# Substitutions in a minibinder against a bacteriophage protein

The starting design is a 69-residue, three-helix minibinder set against a largely helical surface of its target, a bacteriophage protein from Pseudomonadota.

Target sequence: MGAVLKALDKLTRRDVLVGVPGETADRDQDEYGPMNNPTLAYIHDNGSPAQNIPARPFMAPGIEAARERISSGLGKAANAALDDRDDLAMRHLERIGLAAQSSIRRYISTGNFAPLAAATLRARAARGRKGALLELASRAAGNEPSNESARPLIDSGQLRRSINYVIRGR

Starting binder: QKAFEFAKNFAEASYLEFSVNASAPGMDEKEMEEEAEIARKAVESAKESLSGMSKEEVKKGFEEFVKSQ

Predicted starting complex, target first:
Amino acid sequence: MGAVLKALDKLTRRDVLVGVPGETADRDQDEYGPMNNPTLAYIHDNGSPAQNIPARPFMAPGIEAARERISSGLGKAANAALDDRDDLAMRHLERIGLAAQSSIRRYISTGNFAPLAAATLRARAARGRKGALLELASRAAGNEPSNESARPLIDSGQLRRSINYVIRGR
Amino acid sequence: QKAFEFAKNFAEASYLEFSVNASAPGMDEKEMEEEAEIARKAVESAKESLSGMSKEEVKKGFEEFVKSQ
């Protein structure tokens, strides 16, 4: 009892944090200008009526897509902790972080998000994004809005690349 | 059977805590603290069901849980 609880307590004092770092020093210029990555992640995940940006959730769905891998990893980390293999438990926590990071990045690339507004497409086109011109032309031809040529959340790819994980003690 | 239910409850509570900790930066600090506390409480609640189980039983419970995923 005491040894089992002590091992699990030790494990649960470690946090796997997945997200967008609070400070990103350099960003490629894109449709959002100088806004930092954490603010962009928040705005897209929740939407911004003031900026006419619909909610396009990606953090929670990306994590949920990896739920079984994360849950399995937590079980394996627990077993390693019970064997006094803190090194192995840590490796499983690292695998959990990587799985979540990879899954969120994949969801940004492949998720079914609300298509870009025409104003956003025009802003991208003004920055030289040929995919935005193709989508505008497709809509002008009468086709339904699509994400194939101009994907929401991906202008330079900087937001997707900013998804990271860290493991911290508390 | 008790060990499987413990392992499942522990892993589910730990997943909830992970989900809260994976929140995007910029989340309201108060909201983050409230959700994190709920998740910690769930993990502590799961640990309360350890009574009467050996290390070997708990390990088998986690092995069975992992296989069920």

Every structure and every verdict on binding here comes from computation, not measurement.

Binder helix 1 places F18 among hydrophobic target side chains, with Y15 alongside. Helix 2 offers K47 to target D9 and T12. Helix 3 follows the target from S71 to D83, where binder K59 forms a salt bridge. Each variant is built on the best design so far and compared with it.

## Variant 1: K55Y

K55Y yields a binder predicted to grip the target less firmly than the starting design. On helix 3, tyrosine keeps lysine's contact with target V4 and its hydrogen bond to the backbone of target L82. It also leans on L82, while binder V58 loses touch with that residue. Crowding or the missing positive charge may be responsible.

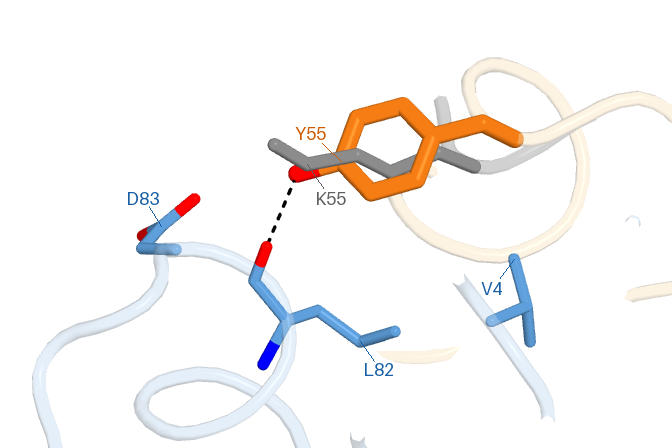
K55Y beside target V4, L82 and D83, with the old side chain gray, the new one orange and target residues blue. Here and below, any dashes link polar atoms that lie close in one sampled model; the text goes by what most predictions agree on, which may be fewer bonds.

## Variant 2: F18A+E63G

With F18A+E63G, the modelled complex seems more loosely bound. Binder F18 nestles among target V16, V18, I63, I70, I96 and A100, whereas alanine holds none of them. Binder position 63 only grazes target N79 either way. The emptied hydrophobic pocket is the likelier cause, though neither substitution is tested alone.

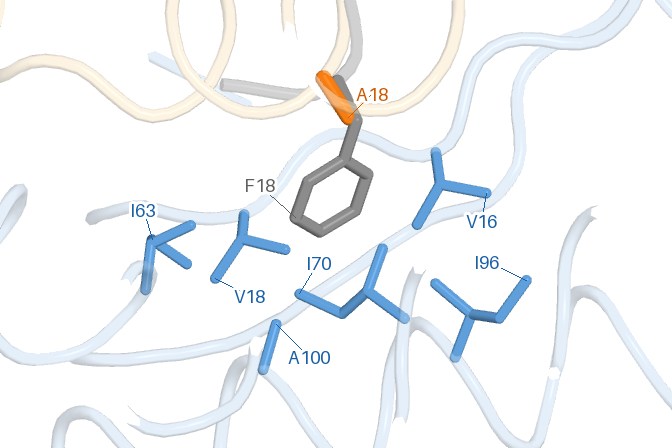
F18A with target V16, V18, I63, I70, I96 and A100.

## Variant 3: V43E

The V43E variant's predicted affinity is about the same as the starting design's. On helix 2, valine rests against target T12, which glutamate merely brushes, and binder K47 loses its hydrogen bond to that threonine. These contacts appear to have some slack. The substitution is not kept.

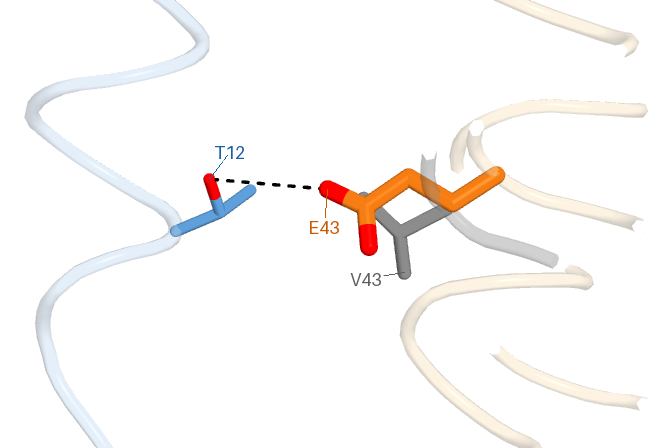
V43E beside target T12.

## Variant 4: F65N

As for F65N, the binder ends up binding far worse in the prediction. The helix 3 phenylalanine lies against target S71, but asparagine finds no lasting partner. Binder Q69 also leaves target S72, and a backbone hydrogen bond between binder K59 and target N79 disappears. The large ring may help seat this whole stretch of helix.

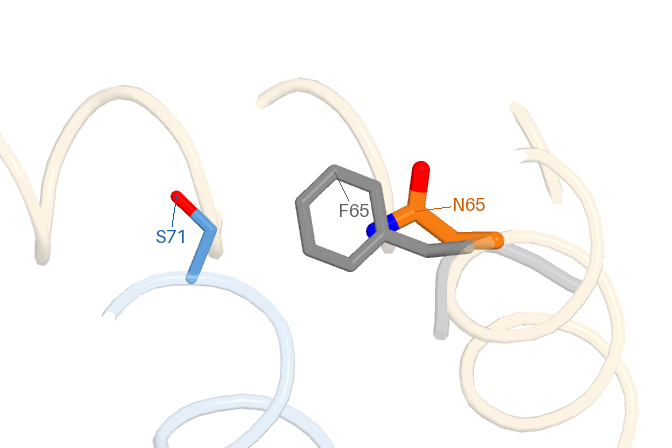
F65N beside target S71.

## Variant 5: K55R

K55R yields a binder expected to grip about as firmly as the starting design, which stays in place. Arginine still touches target V4 but gives up the hydrogen bond to target L82. Since tyrosine keeps that bond and fares worse, a flexible, positive side chain may matter more than the bond.

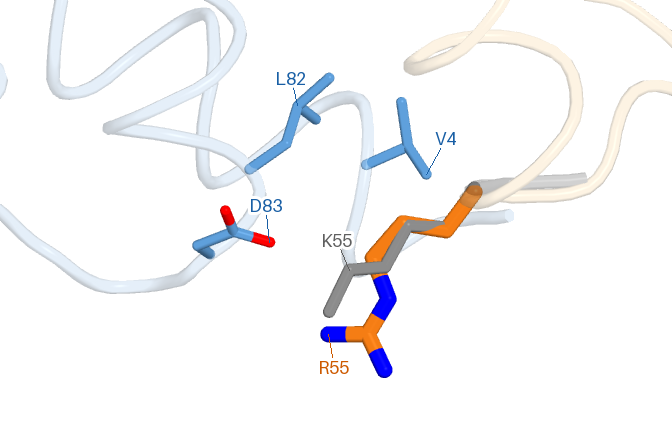
K55R with target V4, L82 and D83.

## Variant 6: A22M+R40Q

With A22M+R40Q, the computed complex seems more loosely bound. The pose shifts: binder position 22 trades target I63 for P38 and Y42, and binder F18 loses target V16, V18 and I70. Binder position 40 gives up a faint contact with target R170. Methionine may be too long for the original seating, but the two effects cannot be separated.

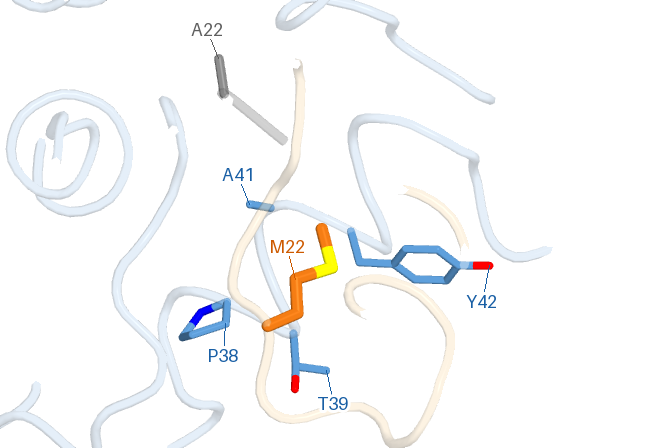
A22M with target P38, T39, A41 and Y42, the old binder laid onto the new pose.

## Variant 7: A36L

The A36L variant's predicted affinity is higher, making it the best design so far. Neither alanine nor leucine at this helix 2 position holds a contact with the target. One turn away, however, binder R40 gains a salt bridge with target D15 and settles against target R170. Leucine may act indirectly, adjusting the binder's own packing so that the arginine is better placed.

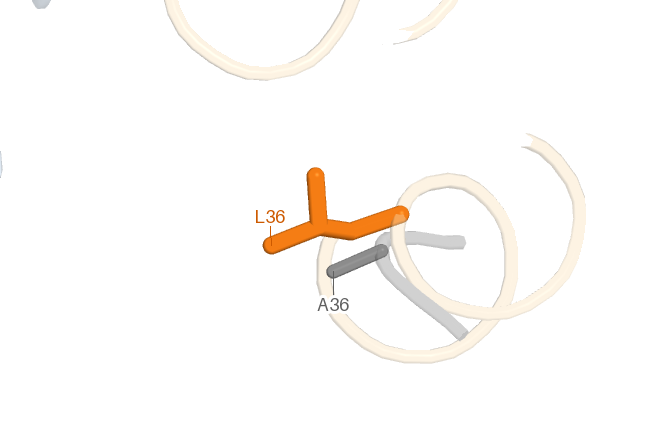
A36L, with no target residue near enough to draw.

## Variant 8: E35Q

As for E35Q, the binder is predicted to bind about as well as the A36L design. Neither side chain engages the target, which probably explains why removing the charge matters little. E35 stays.

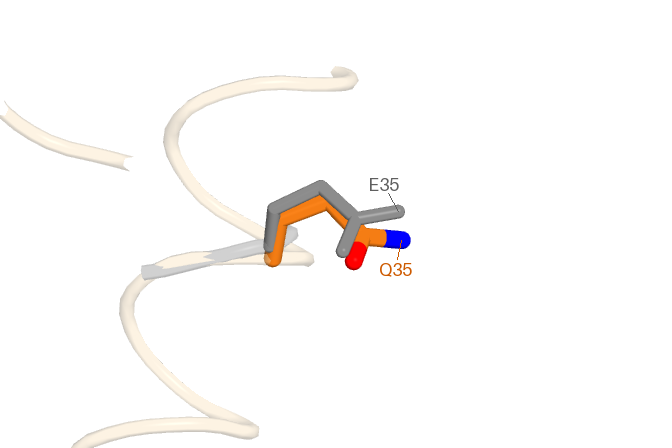
E35Q, with no target residue within drawing range.

## Variant 9: K47M+V66Y

K47M+V66Y yields a binder modelled as gripping less firmly than the best design so far. Methionine reaches target L8 but forfeits lysine's salt bridge with target D9 and hydrogen bond to T12. At binder position 66, tyrosine keeps target K76 and exchanges G75 for S72. The lost charge pair, the added bulk or both could account for the decline.

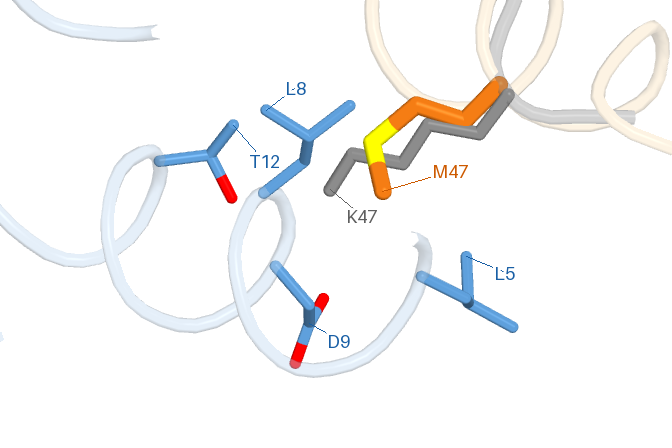
K47M with target L5, L8, D9 and T12.

## Variant 10: Y15N

With Y15N, the predicted complex seems more loosely bound. Tyrosine spans target I63, R67 and I70 and hydrogen-bonds to E64. Asparagine keeps target I70 and finds hydrogen bonds to S71 and the R67 backbone, which apparently cannot replace the ring's reach. Binder R40 also loses its hold on target D15 and R170.

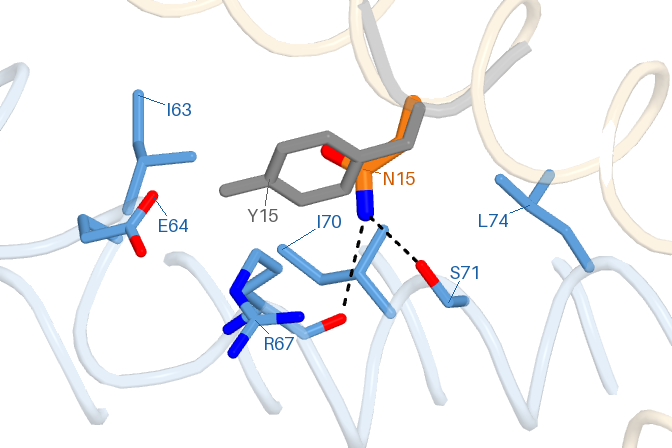
Y15N with target I63, E64, R67, I70, S71 and L74.

## Variant 11: G26S

The G26S variant's computed affinity is higher than that of the best design so far. Serine preserves glycine's backbone hydrogen bond to target N46, while also touching target D45 and hydrogen-bonding to it. A small hydroxyl group suits a nearby carboxylate, which plausibly explains the gain. G26S is carried forward with A36L.

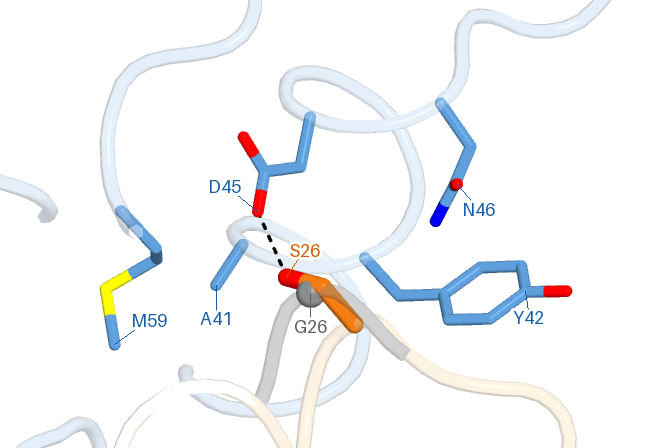
G26S with target A41, Y42, D45, N46 and M59.

## Variant 12: F62Y

As for F62Y, the binder is expected to bind far worse than the G26S+A36L design. Both rings lie over target G75, A78 and L82, although the backbone hydrogen bond between binder K59 and target N79 is lost. The contacts hardly explain so large a drop. One possibility is the cost of burying a hydroxyl against a nonpolar patch.

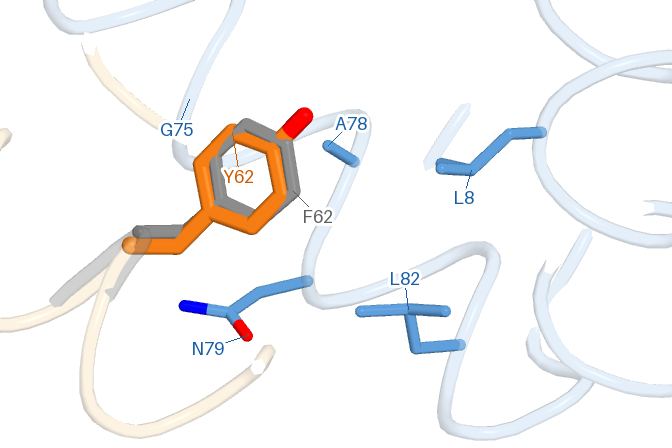
F62Y with target L8, G75, A78, N79 and L82.

## Variant 13: Y15H

Y15H yields a binder predicted to grip far less firmly. Histidine retains target R67 and I70 but loses I63 and the hydrogen bond to E64. Asparagine loses those too, suggesting that tyrosine's length matters, and histidine gains no hydrogen bonds in return.

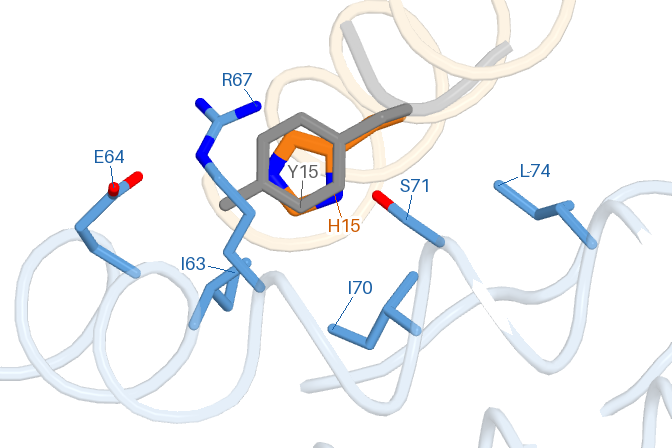
Y15H with target I63, E64, R67, I70, S71 and L74.

## Variant 14: Q69K

With Q69K, the modelled complex seems about as tightly bound, and the substitution is not kept. Lysine stays against target S72, leaves S71 and forms a salt bridge with E68. At the binder's presumably mobile, exposed terminus, such a pair may offer little over contact with water.

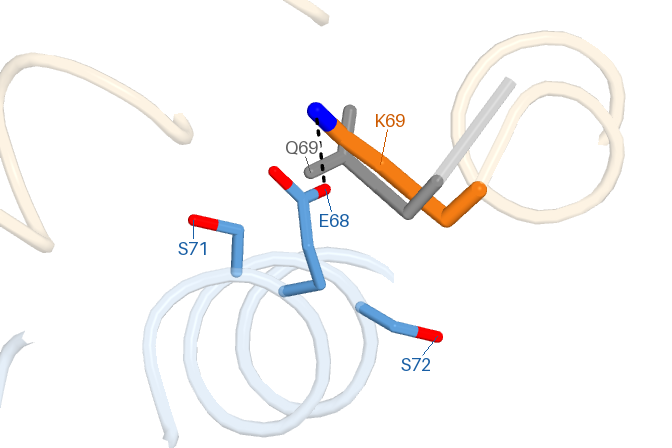
Q69K with target E68, S71 and S72.

## Variant 15: F6L+S23L

The F6L+S23L variant's predicted affinity is higher, and both substitutions join the best design so far. Binder S23 only skims target A60 and I63, whereas leucine fits against both and reaches M59. Binder position 6 loses target L8, which binder L50 now touches. Covering the hydrophobic patch with L23 is an appealing explanation, but no variant isolates it.

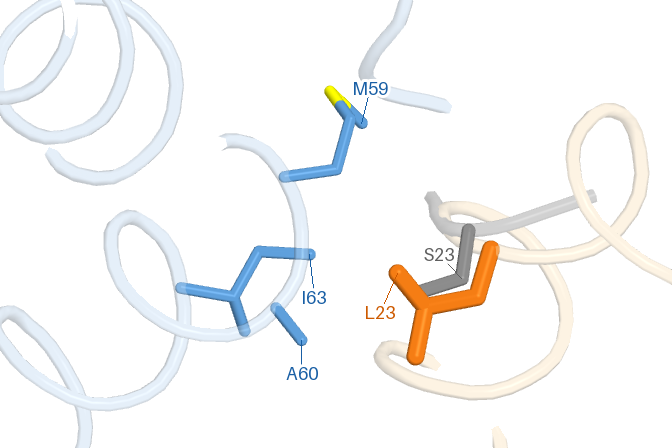
S23L with target M59, A60 and I63.

## Variant 16: K59R

As for K59R, the binder ends up with about the same predicted binding as before. Arginine reproduces lysine's contact with target L82 and salt bridge with D83, so either cation seems to serve. Binder K55 gains a salt bridge with target D84, without evident benefit. K59 stays.

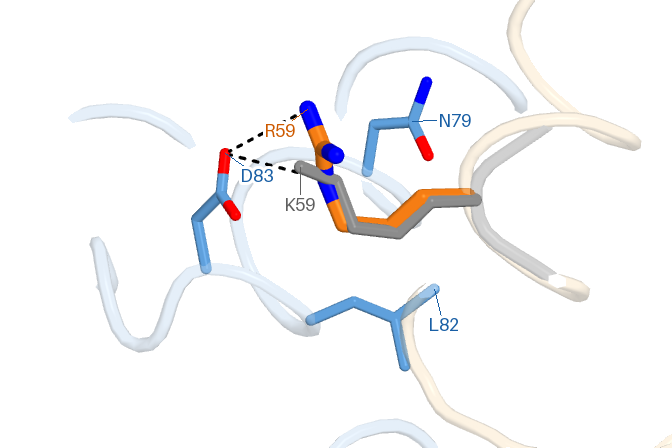
K59R with target N79, L82 and D83.

## Variant 17: V43Y

V43Y yields a binder computed to grip less firmly. Tyrosine still meets target T12, but binder K47 no longer rests on that residue, and binder R40 loses target D15 and R170. Given that glutamate is tolerated here, the bulky ring may be disturbing its helix 2 neighbors.

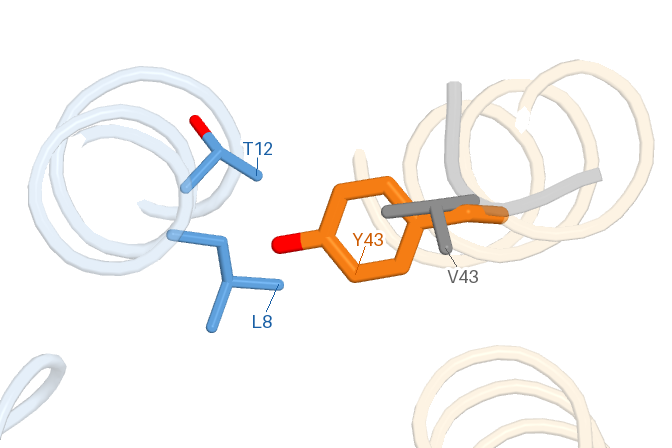
V43Y with target L8 and T12.

## The best design: F6L+S23L+G26S+A36L

The best design overall is predicted to bind far better than the start, and its interface is modelled with confidence.

Final sequence: QKAFELAKNFAEASYLEFSVNALAPSMDEKEMEEELEIARKAVESAKESLSGMSKEEVKKGFEEFVKSQ

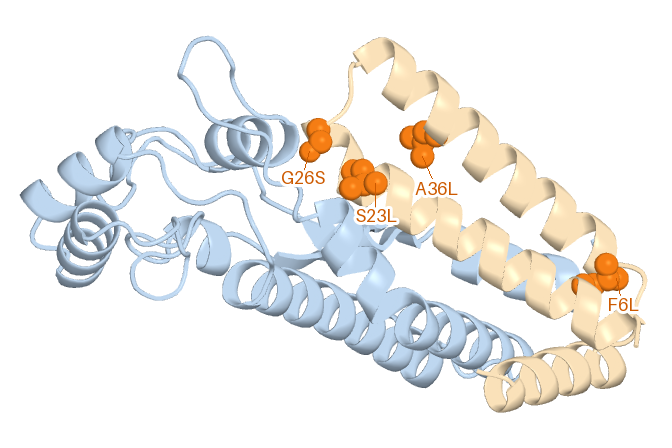
The whole final complex, with the target pale blue, the binder pale orange and side chains that differ from the start as orange spheres.

## What this target wants from a binder

The predictions favor aromatic anchors on binder helices 1 and 3: F18 in the hydrophobic pocket, Y15 reaching target I63 and E64, F62 over target G75, A78 and L82, and F65 against target S71. They also favor a small hydrogen-bond donor at binder position 26, leucine at 36 and, at least together with F6L, leucine at 23.

Around these, the favored design pairs binder R40, K47 and K59 with target D15, D9 and D83, respectively. Lysine and arginine serve about equally at binder positions 55 and 59.

The clearest things to avoid in the binder are shorter polar replacements for Y15 or F65 and a hydroxyl on F62. The predictions also disfavor tyrosine at 43 or 55 and, on the weaker evidence of paired substitutions, trimming F18, enlarging A22 or V66, and removing the charge of R40 or K47.